# Mutating a minibinder against a DUF952 domain-containing protein

The target is a DUF952 domain-containing protein from Bacteria candidate phyla. All structures and binding changes here are computed, and none is measured.

Target sequence: MRTIIVTTTTDTWATAQKIGEYTQSTVDLRLEEVGFIHCTKPDQTVAMLNRRLKNRDDLLLLLVDVDKVVPEVKFEATQSGTPGLFPHIYGPLNVDAVYGTILPTKDSSGNFVASTVLSNL

Starting design: LIERDERGEALTPEEIAQLAAYYASRGEYEKAYDVLVRQAENFRKFTPRGRELFREAIDLVLP

Here is the predicted structure of the unmutated complex.
């Protein structure tokens, strides 16, 4: 099983579960505005959280089974200069591809840290 | 542009791209992200070219 991470909020995820699909991207934007759902590989996730979302306390990480995602998933480079390829979901995420969630935690300095679950993916 | 965005004024896609790039060039990615989130309310009002510029600004800011 290959896992990718979608970063969202607990409220957004609750709404997506009622609807049956997730249509946000980059936490606060819509799929329409971005063009795809931005994701991270497990080992890209903490750096992204600390780079862009360090001041948030409402985040929820979705554990997504790539093989169950209905829309096309492409691993693509970013224009931001961040090294590596990042998963992009080109369409609404079917919620049955999500097999778990993680509440991200911060250390005493306010930096997000990897959980044991995230580290073993 | 900074003051206008902080007051909640609608910016053009060109102005949004300039402001997001400004913050990104300074390493202030949270601020760049916040501009995009505030201005996204007007996305559907943009011309097709304006929507392309907005998405390019998003790509610059995303990891």
């Amino acid at each position: 099983m290959r896992t990718i991470i979608v970063t969202t909020t607990t409220d957004t995820w609750a709404t997506a579960q009622k609807i049956g699909e997730y249509t946000q991207s980059t936490v606060d934007l819509r799929l329409e505005e971005v063009g795809f759902i931005h994701c991270t590989k497990p080992d890209q996730t903490v750096a992204m959280l600390n780079r862009r979302l360090k001041n948030r306390d409402d985040l929820l990480l979705l554990l997504v089974d790539v093989d169950k995602v209905v829309p096309e998933v492409k691993f693509e480079a970013t224009q931001s200069g961040t090294p590596g390829l990042f998963p992009h979901i080109y369409g609404p995420l079917n919620v049955d591809a999500v097999y778990g969630t993680i509440l991200p935690t911060k250390d005493s300095s306010g930096n997000f840290v990897a959980s044991t679950v995230l580290s073993n993916l | 542009l900074i003051e206008r965005d902080e007051r909640g004024e609608a910016l053009t896609p060109e102005e949004i791209a300039q402001l997001a790039a400004y913050y990104a060039s300074r390493g202030e990615y949270e601020k760049a992200y916040d501009v995009l989130v505030r201005q996204a309310e007007n996305f559907r009002k943009f011309t097709p070219r304006g929507r392309e510029l907005f998405r390019e600004a998003i790509d610059l800011v995303l990891p």

The 63-residue binder meets the target with its third and fourth helices and its C-terminal tail. In helix 3, Tyr29 and Glu30 lie by target Arg52, Tyr33 and Val37 rest on the loop around target Asp28, and Arg44 forms a salt bridge with target Glu32. In helix 4, Arg55 and Ile58 meet target Val34. The tail residues Leu62 and Pro63 settle against target His38. Each variant is built on the best design so far, the incumbent.

## 1. Phenylalanine 54 to arginine

The prediction is that mutating phenylalanine 54 to arginine greatly weakens binding. Phe54, in helix 4, only grazes target Glu33, and the variant cannot be docked reliably. Arginine might seem a good partner for that glutamate, but the ring may be needed to support the binder's own helices.

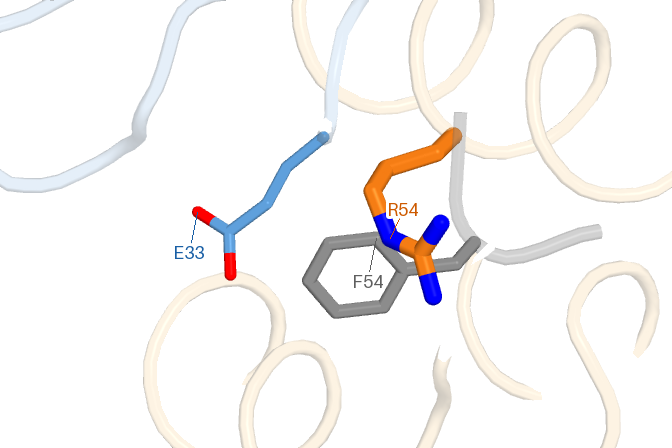
Phenylalanine 54 to arginine near target Glu33, with the old side chain gray, the new one orange and target residues blue. Each close-up shows one of several predicted models, with close polar atoms joined by dashes; some don't hold up in repeat predictions, and the text doesn't count them.

## 2. Phenylalanine 43 to leucine

Predicted binding for the phenylalanine 43 to leucine variant is lower than for the incumbent. Phe43, in helix 3, lies against target Glu32 and Glu33; with leucine, the binder's placement becomes uncertain. A broad ring probably covers the carbon stems of those glutamates better.

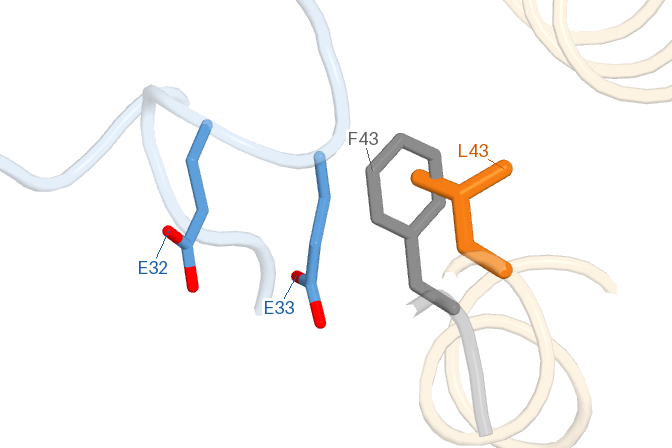
Phenylalanine 43 to leucine beside target Glu32 and Glu33.

## 3. Alanine 40 to leucine

Bearing alanine 40 to leucine, the binder is expected to bind less strongly. Ala40, in helix 3, just brushes target Leu29, Arg30 and Glu33. No trustworthy complex emerges with leucine, suggesting that this gap has little spare room.

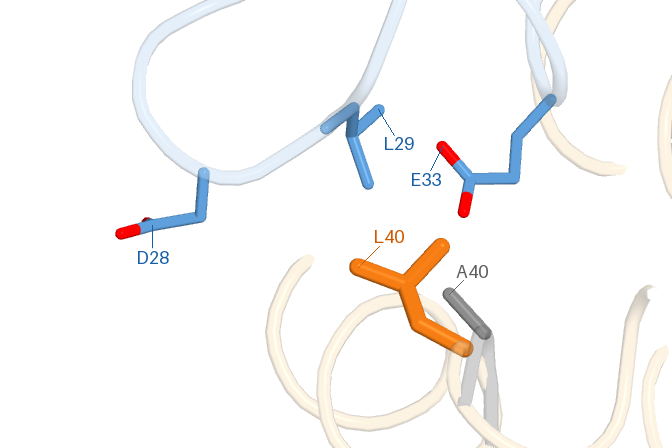
Alanine 40 to leucine near target Asp28, Leu29 and Glu33.

## 4. Valine 37 to tryptophan

The computed effect of valine 37 to tryptophan on binding is strongly detrimental. Val37, in helix 3, nestles against target Asp28 and Leu29, whereas the variant finds no convincing position. The indole is probably too bulky for this close approach.

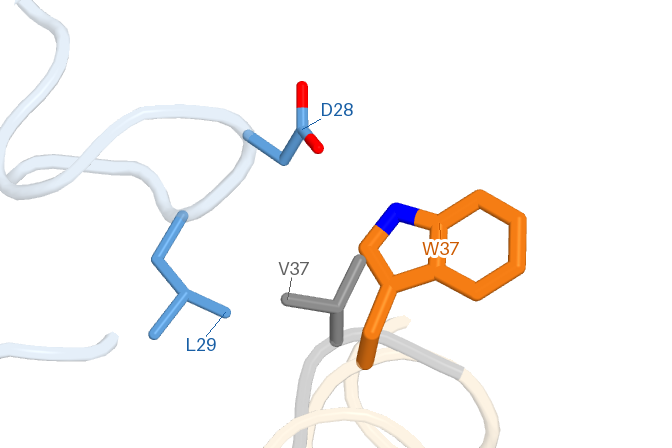
Valine 37 to tryptophan beside target Asp28 and Leu29.

## 5. Alanine 40 to isoleucine

Mutating alanine 40 to isoleucine is predicted to weaken binding. Alanine's light touch on the target again gives way to an unresolved binding mode. Both larger hydrophobic side chains fare worse, which points to size more than branching pattern.

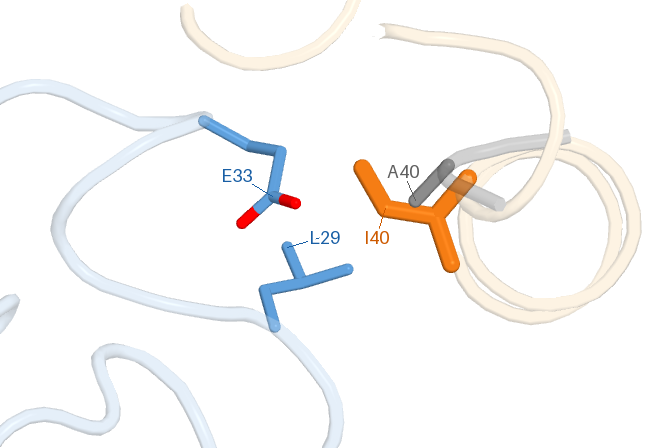
Alanine 40 to isoleucine near target Leu29 and Glu33.

## 6. Asparagine 42 to phenylalanine, proline 63 to aspartate

With asparagine 42 to phenylalanine and proline 63 to aspartate, modelled binding is higher than for the incumbent. Position 42, in helix 3, has no lasting target contact either way. Pro63 sits against target His38, Met48, Thr82 and Phe86. Asp63 instead forms salt bridges with target Arg51 and Arg52, hydrogen-bonds to Ser80 and Thr82, and reaches His88 through its backbone.

Binder Leu62 loses its backbone bond to target Ser80, and binder Arg44 loses its packing against target Glu32. The new polar network is a plausible source of the gain, but the mutations are not separated here. Both are carried forward.

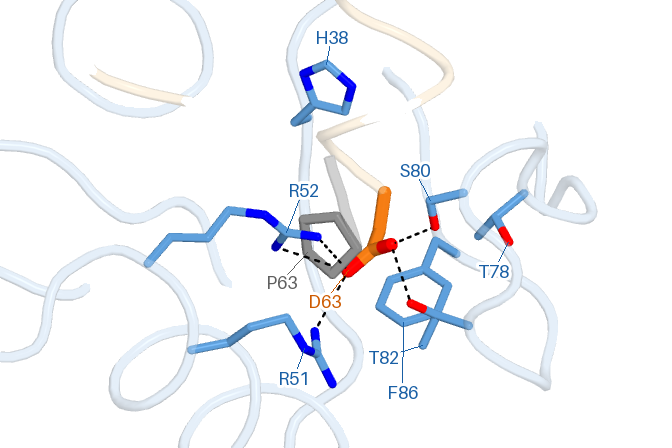
Proline 63 to aspartate among target His38, Arg51, Arg52, Ser80, Thr82 and Phe86.

## 7. Alanine 40 to aspartate

Carrying alanine 40 to aspartate, the binder is predicted to bind far less strongly. In the incumbent, Ala40 rests against target Glu33; the variant has no dependable docked position. Aspartate probably adds charge repulsion to the crowding inferred for leucine and isoleucine.

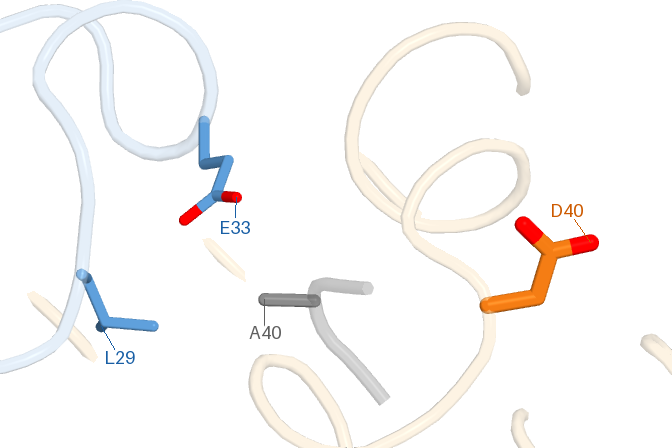
Alanine 40 to aspartate near target Leu29 and Glu33, with the variant laid onto the earlier design's pose.

## 8. Leucine 62 to isoleucine

The modelled effect of leucine 62 to isoleucine is favorable. Both side chains touch target Thr26, His38 and Arg52, and binder Asp63 loses its salt bridge to target Arg52. The contacts do not explain the gain, though isoleucine may fit the tail's site more snugly. Ile62 joins the incumbent.

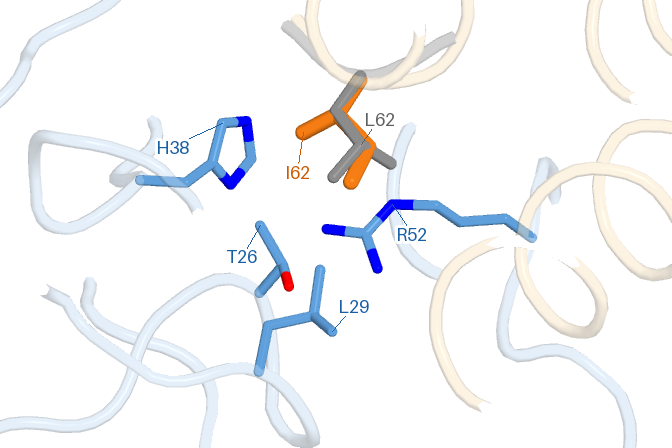
Leucine 62 to isoleucine among target Thr26, Leu29, His38 and Arg52.

## 9. Tyrosine 33 to glutamate

The prediction is that tyrosine 33 to glutamate strengthens binding. Binder Tyr33 hydrogen-bonds to target Thr26 and Asp28 and leans on Arg52 and Leu53. Glutamate trades all this for a salt bridge with target Arg52, which had just lost its acidic partner.

Elsewhere, binder Tyr29 leaves target Arg51 for the backbone of target Ser80, and binder Glu30 loses its contacts. Pairing the arginine's charge appears to be worth more than the ring's broad coverage. The glutamate is kept.

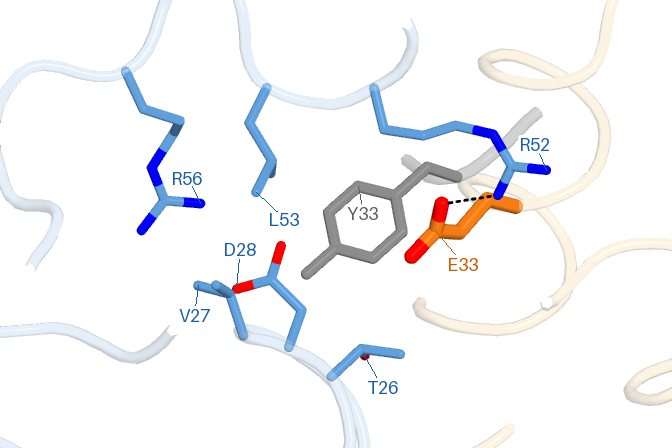
Tyrosine 33 to glutamate among target Thr26, Asp28, Arg52 and Leu53.

## 10. Isoleucine 62 to methionine, aspartate 63 to tyrosine

Computed binding with isoleucine 62 to methionine and aspartate 63 to tyrosine is much lower than for the incumbent. Met62 keeps target His38 but exchanges Thr26 for Leu29. Tyr63 lies against target His38, Thr40, Met48 and Phe86, giving up the salt bridge to Arg51 and the hydrogen bonds to Ser80 and Thr82. Packing seems a poor replacement for that network, although methionine may share the blame.

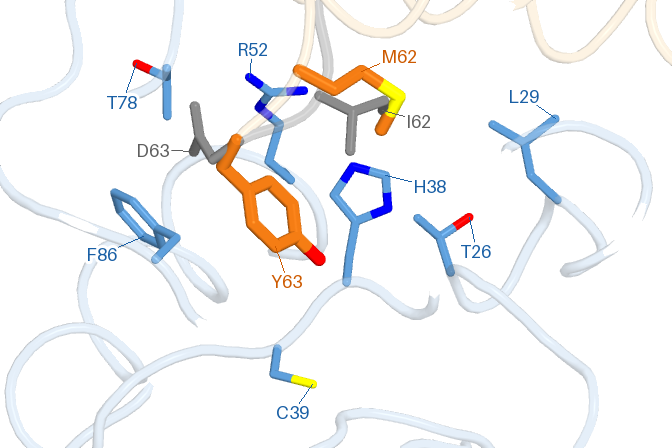
Isoleucine 62 to methionine and aspartate 63 to tyrosine near target Thr26, Leu29, His38 and Phe86.

## 11. Glutamate 33 to aspartate, aspartate 63 to asparagine

Bearing glutamate 33 to aspartate and aspartate 63 to asparagine, the binder is expected to bind much less strongly. Binder Asp33 preserves the salt bridge to target Arg52. Asn63 hydrogen-bonds to target His38 and, through its backbone, to Arg51 and Thr82, but cannot form a salt bridge. The lost charge is the likelier cause, though this pair cannot settle it.

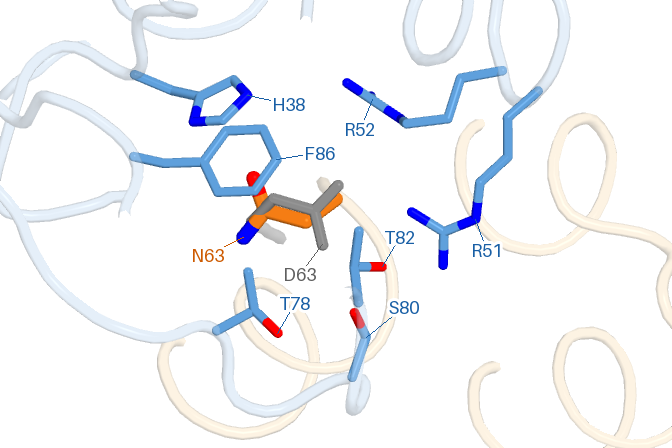
Aspartate 63 to asparagine among target His38, Arg51, Ser80, Thr82 and Phe86.

## 12. Alanine 21 to glycine

The predicted effect of alanine 21 to glycine is detrimental. Neither residue makes a steady target contact from this site in helix 2, and the scattered interface shifts offer no clear explanation. Glycine's flexibility may destabilize the helix.

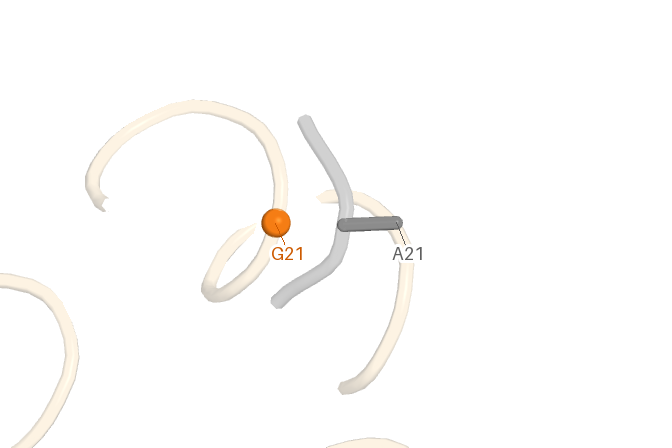
Alanine 21 to glycine, with no target residue close enough to draw.

## 13. Glutamate 30 to glutamine, isoleucine 58 to valine, leucine 60 to alanine

Together, glutamate 30 to glutamine, isoleucine 58 to valine and leucine 60 to alanine are predicted to strengthen binding. Gln30 rests against target Arg52, where Glu30 had no stable contact. Val58 keeps isoleucine's contact with target Val34, and Ala60, like leucine, only skims target Gln79 and Ser80.

Binder Tyr29 returns from target Ser80 to Arg51, and binder Arg55 engages target Glu33. Smaller side chains may let helix 4 settle better, but no single mutation can be credited. All three are carried forward.

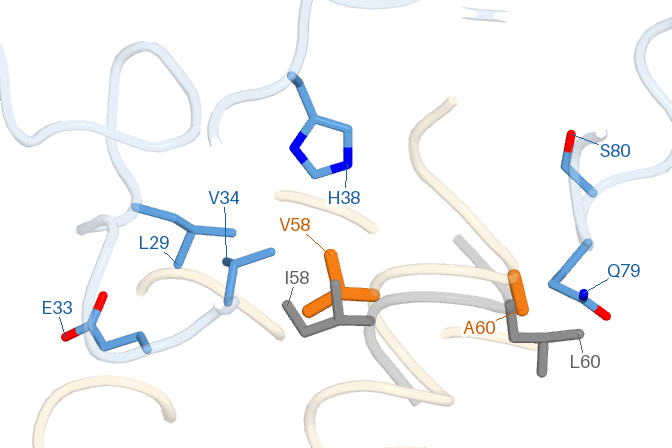
Isoleucine 58 to valine and leucine 60 to alanine near target Val34, Gln79 and Ser80.

## 14. Tyrosine 29 to glutamine

Modelled binding for the tyrosine 29 to glutamine variant is about level with the incumbent. The ring lies against target Arg51, while glutamine scarcely reaches Arg51 or Arg52. With other contacts both gained and lost, the ring appears dispensable. The incumbent stays, with Tyr29.

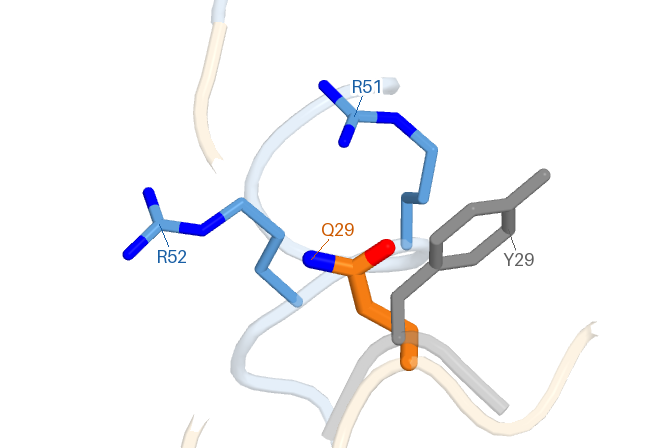
Tyrosine 29 to glutamine beside target Arg51 and Arg52.

## 15. Aspartate 63 to asparagine

With aspartate 63 to asparagine alone, the binder is predicted to bind far less strongly. Asn63 retains contact with target Thr78 and makes a backbone bond to Ser80, but the Arg51 salt bridge and the links to Thr82, Phe86 and His88 disappear. The side chains are nearly the same size, so charge probably makes the difference. This mutation could account for the drop in variant 11 by itself.

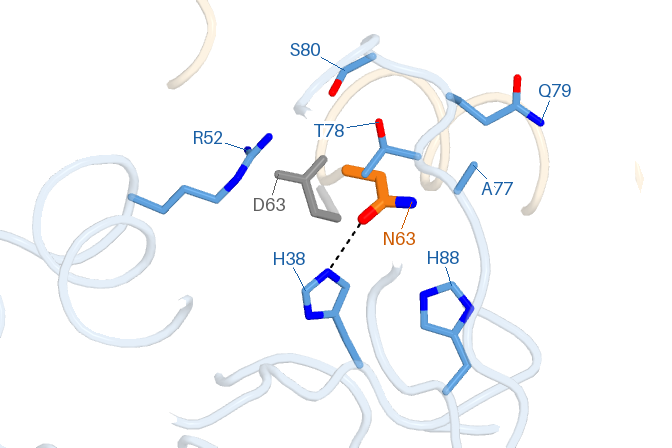
Aspartate 63 to asparagine among target His38, Thr78, Ser80 and His88.

## 16. Arginine 51 to lysine

The computed effect of binder arginine 51 to lysine is roughly neutral. This helix 4 position stays positive and has no persistent target contact with either residue. Binder Arg55 loses a hydrogen bond to the backbone of target Val34, at little apparent cost. The incumbent keeps its arginine.

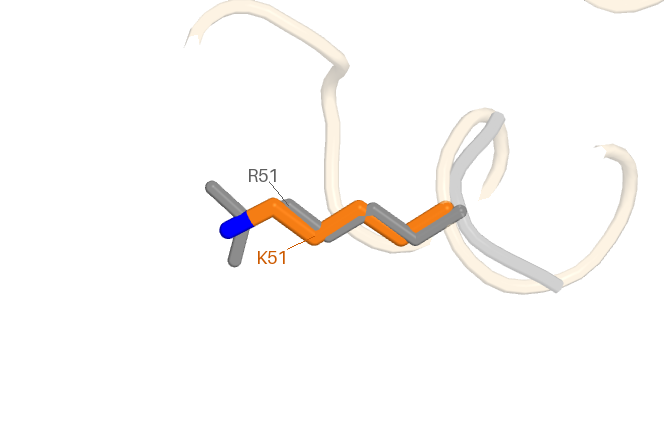
Binder arginine 51 to lysine, with no target residue close enough to draw.

## The final design

The best design is variant 13, which has a confidently modelled interface and is predicted to bind far better than the start. It carries Gln30, Glu33, Phe42, Val58, Ala60, Ile62 and Asp63.

Final sequence: LIERDERGEALTPEEIAQLAAYYASRGEYQKAEDVLVRQAEFFRKFTPRGRELFREAVDAVID

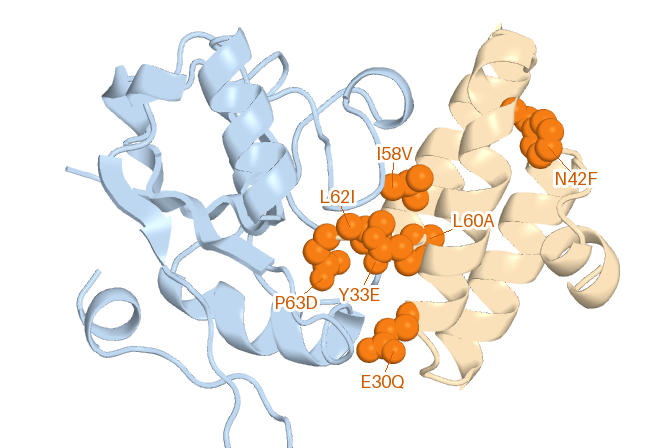
The final complex, with the target pale blue, the binder pale orange and side chains that differ from the start as orange spheres.

## What this target wants

The predictions favor acidic partners for the target's neighboring arginines. Aspartate at binder position 63 pairs with target Arg51 and hydrogen-bonds to Ser80 and Thr82, while glutamate at binder position 33 pairs with target Arg52. Between target Thr26 and His38, they favor isoleucine at binder position 62 over leucine.

Along helix 3, they favor compact Val37 and Ala40 by the target's Asp28, Leu29 and Glu33, with aromatic Phe43 over target Glu32 and Glu33. Binder Arg44 and Arg55 also grip this acidic stretch, though neither is varied. Binder positions 29 and 51 tolerate the replacements tried.

The changes predicted to cost binding, and best avoided, are a neutral residue in place of Asp63, added bulk at 37 or 40, an acid at 40, leucine for Phe43, arginine for Phe54 and glycine at 21 in helix 2.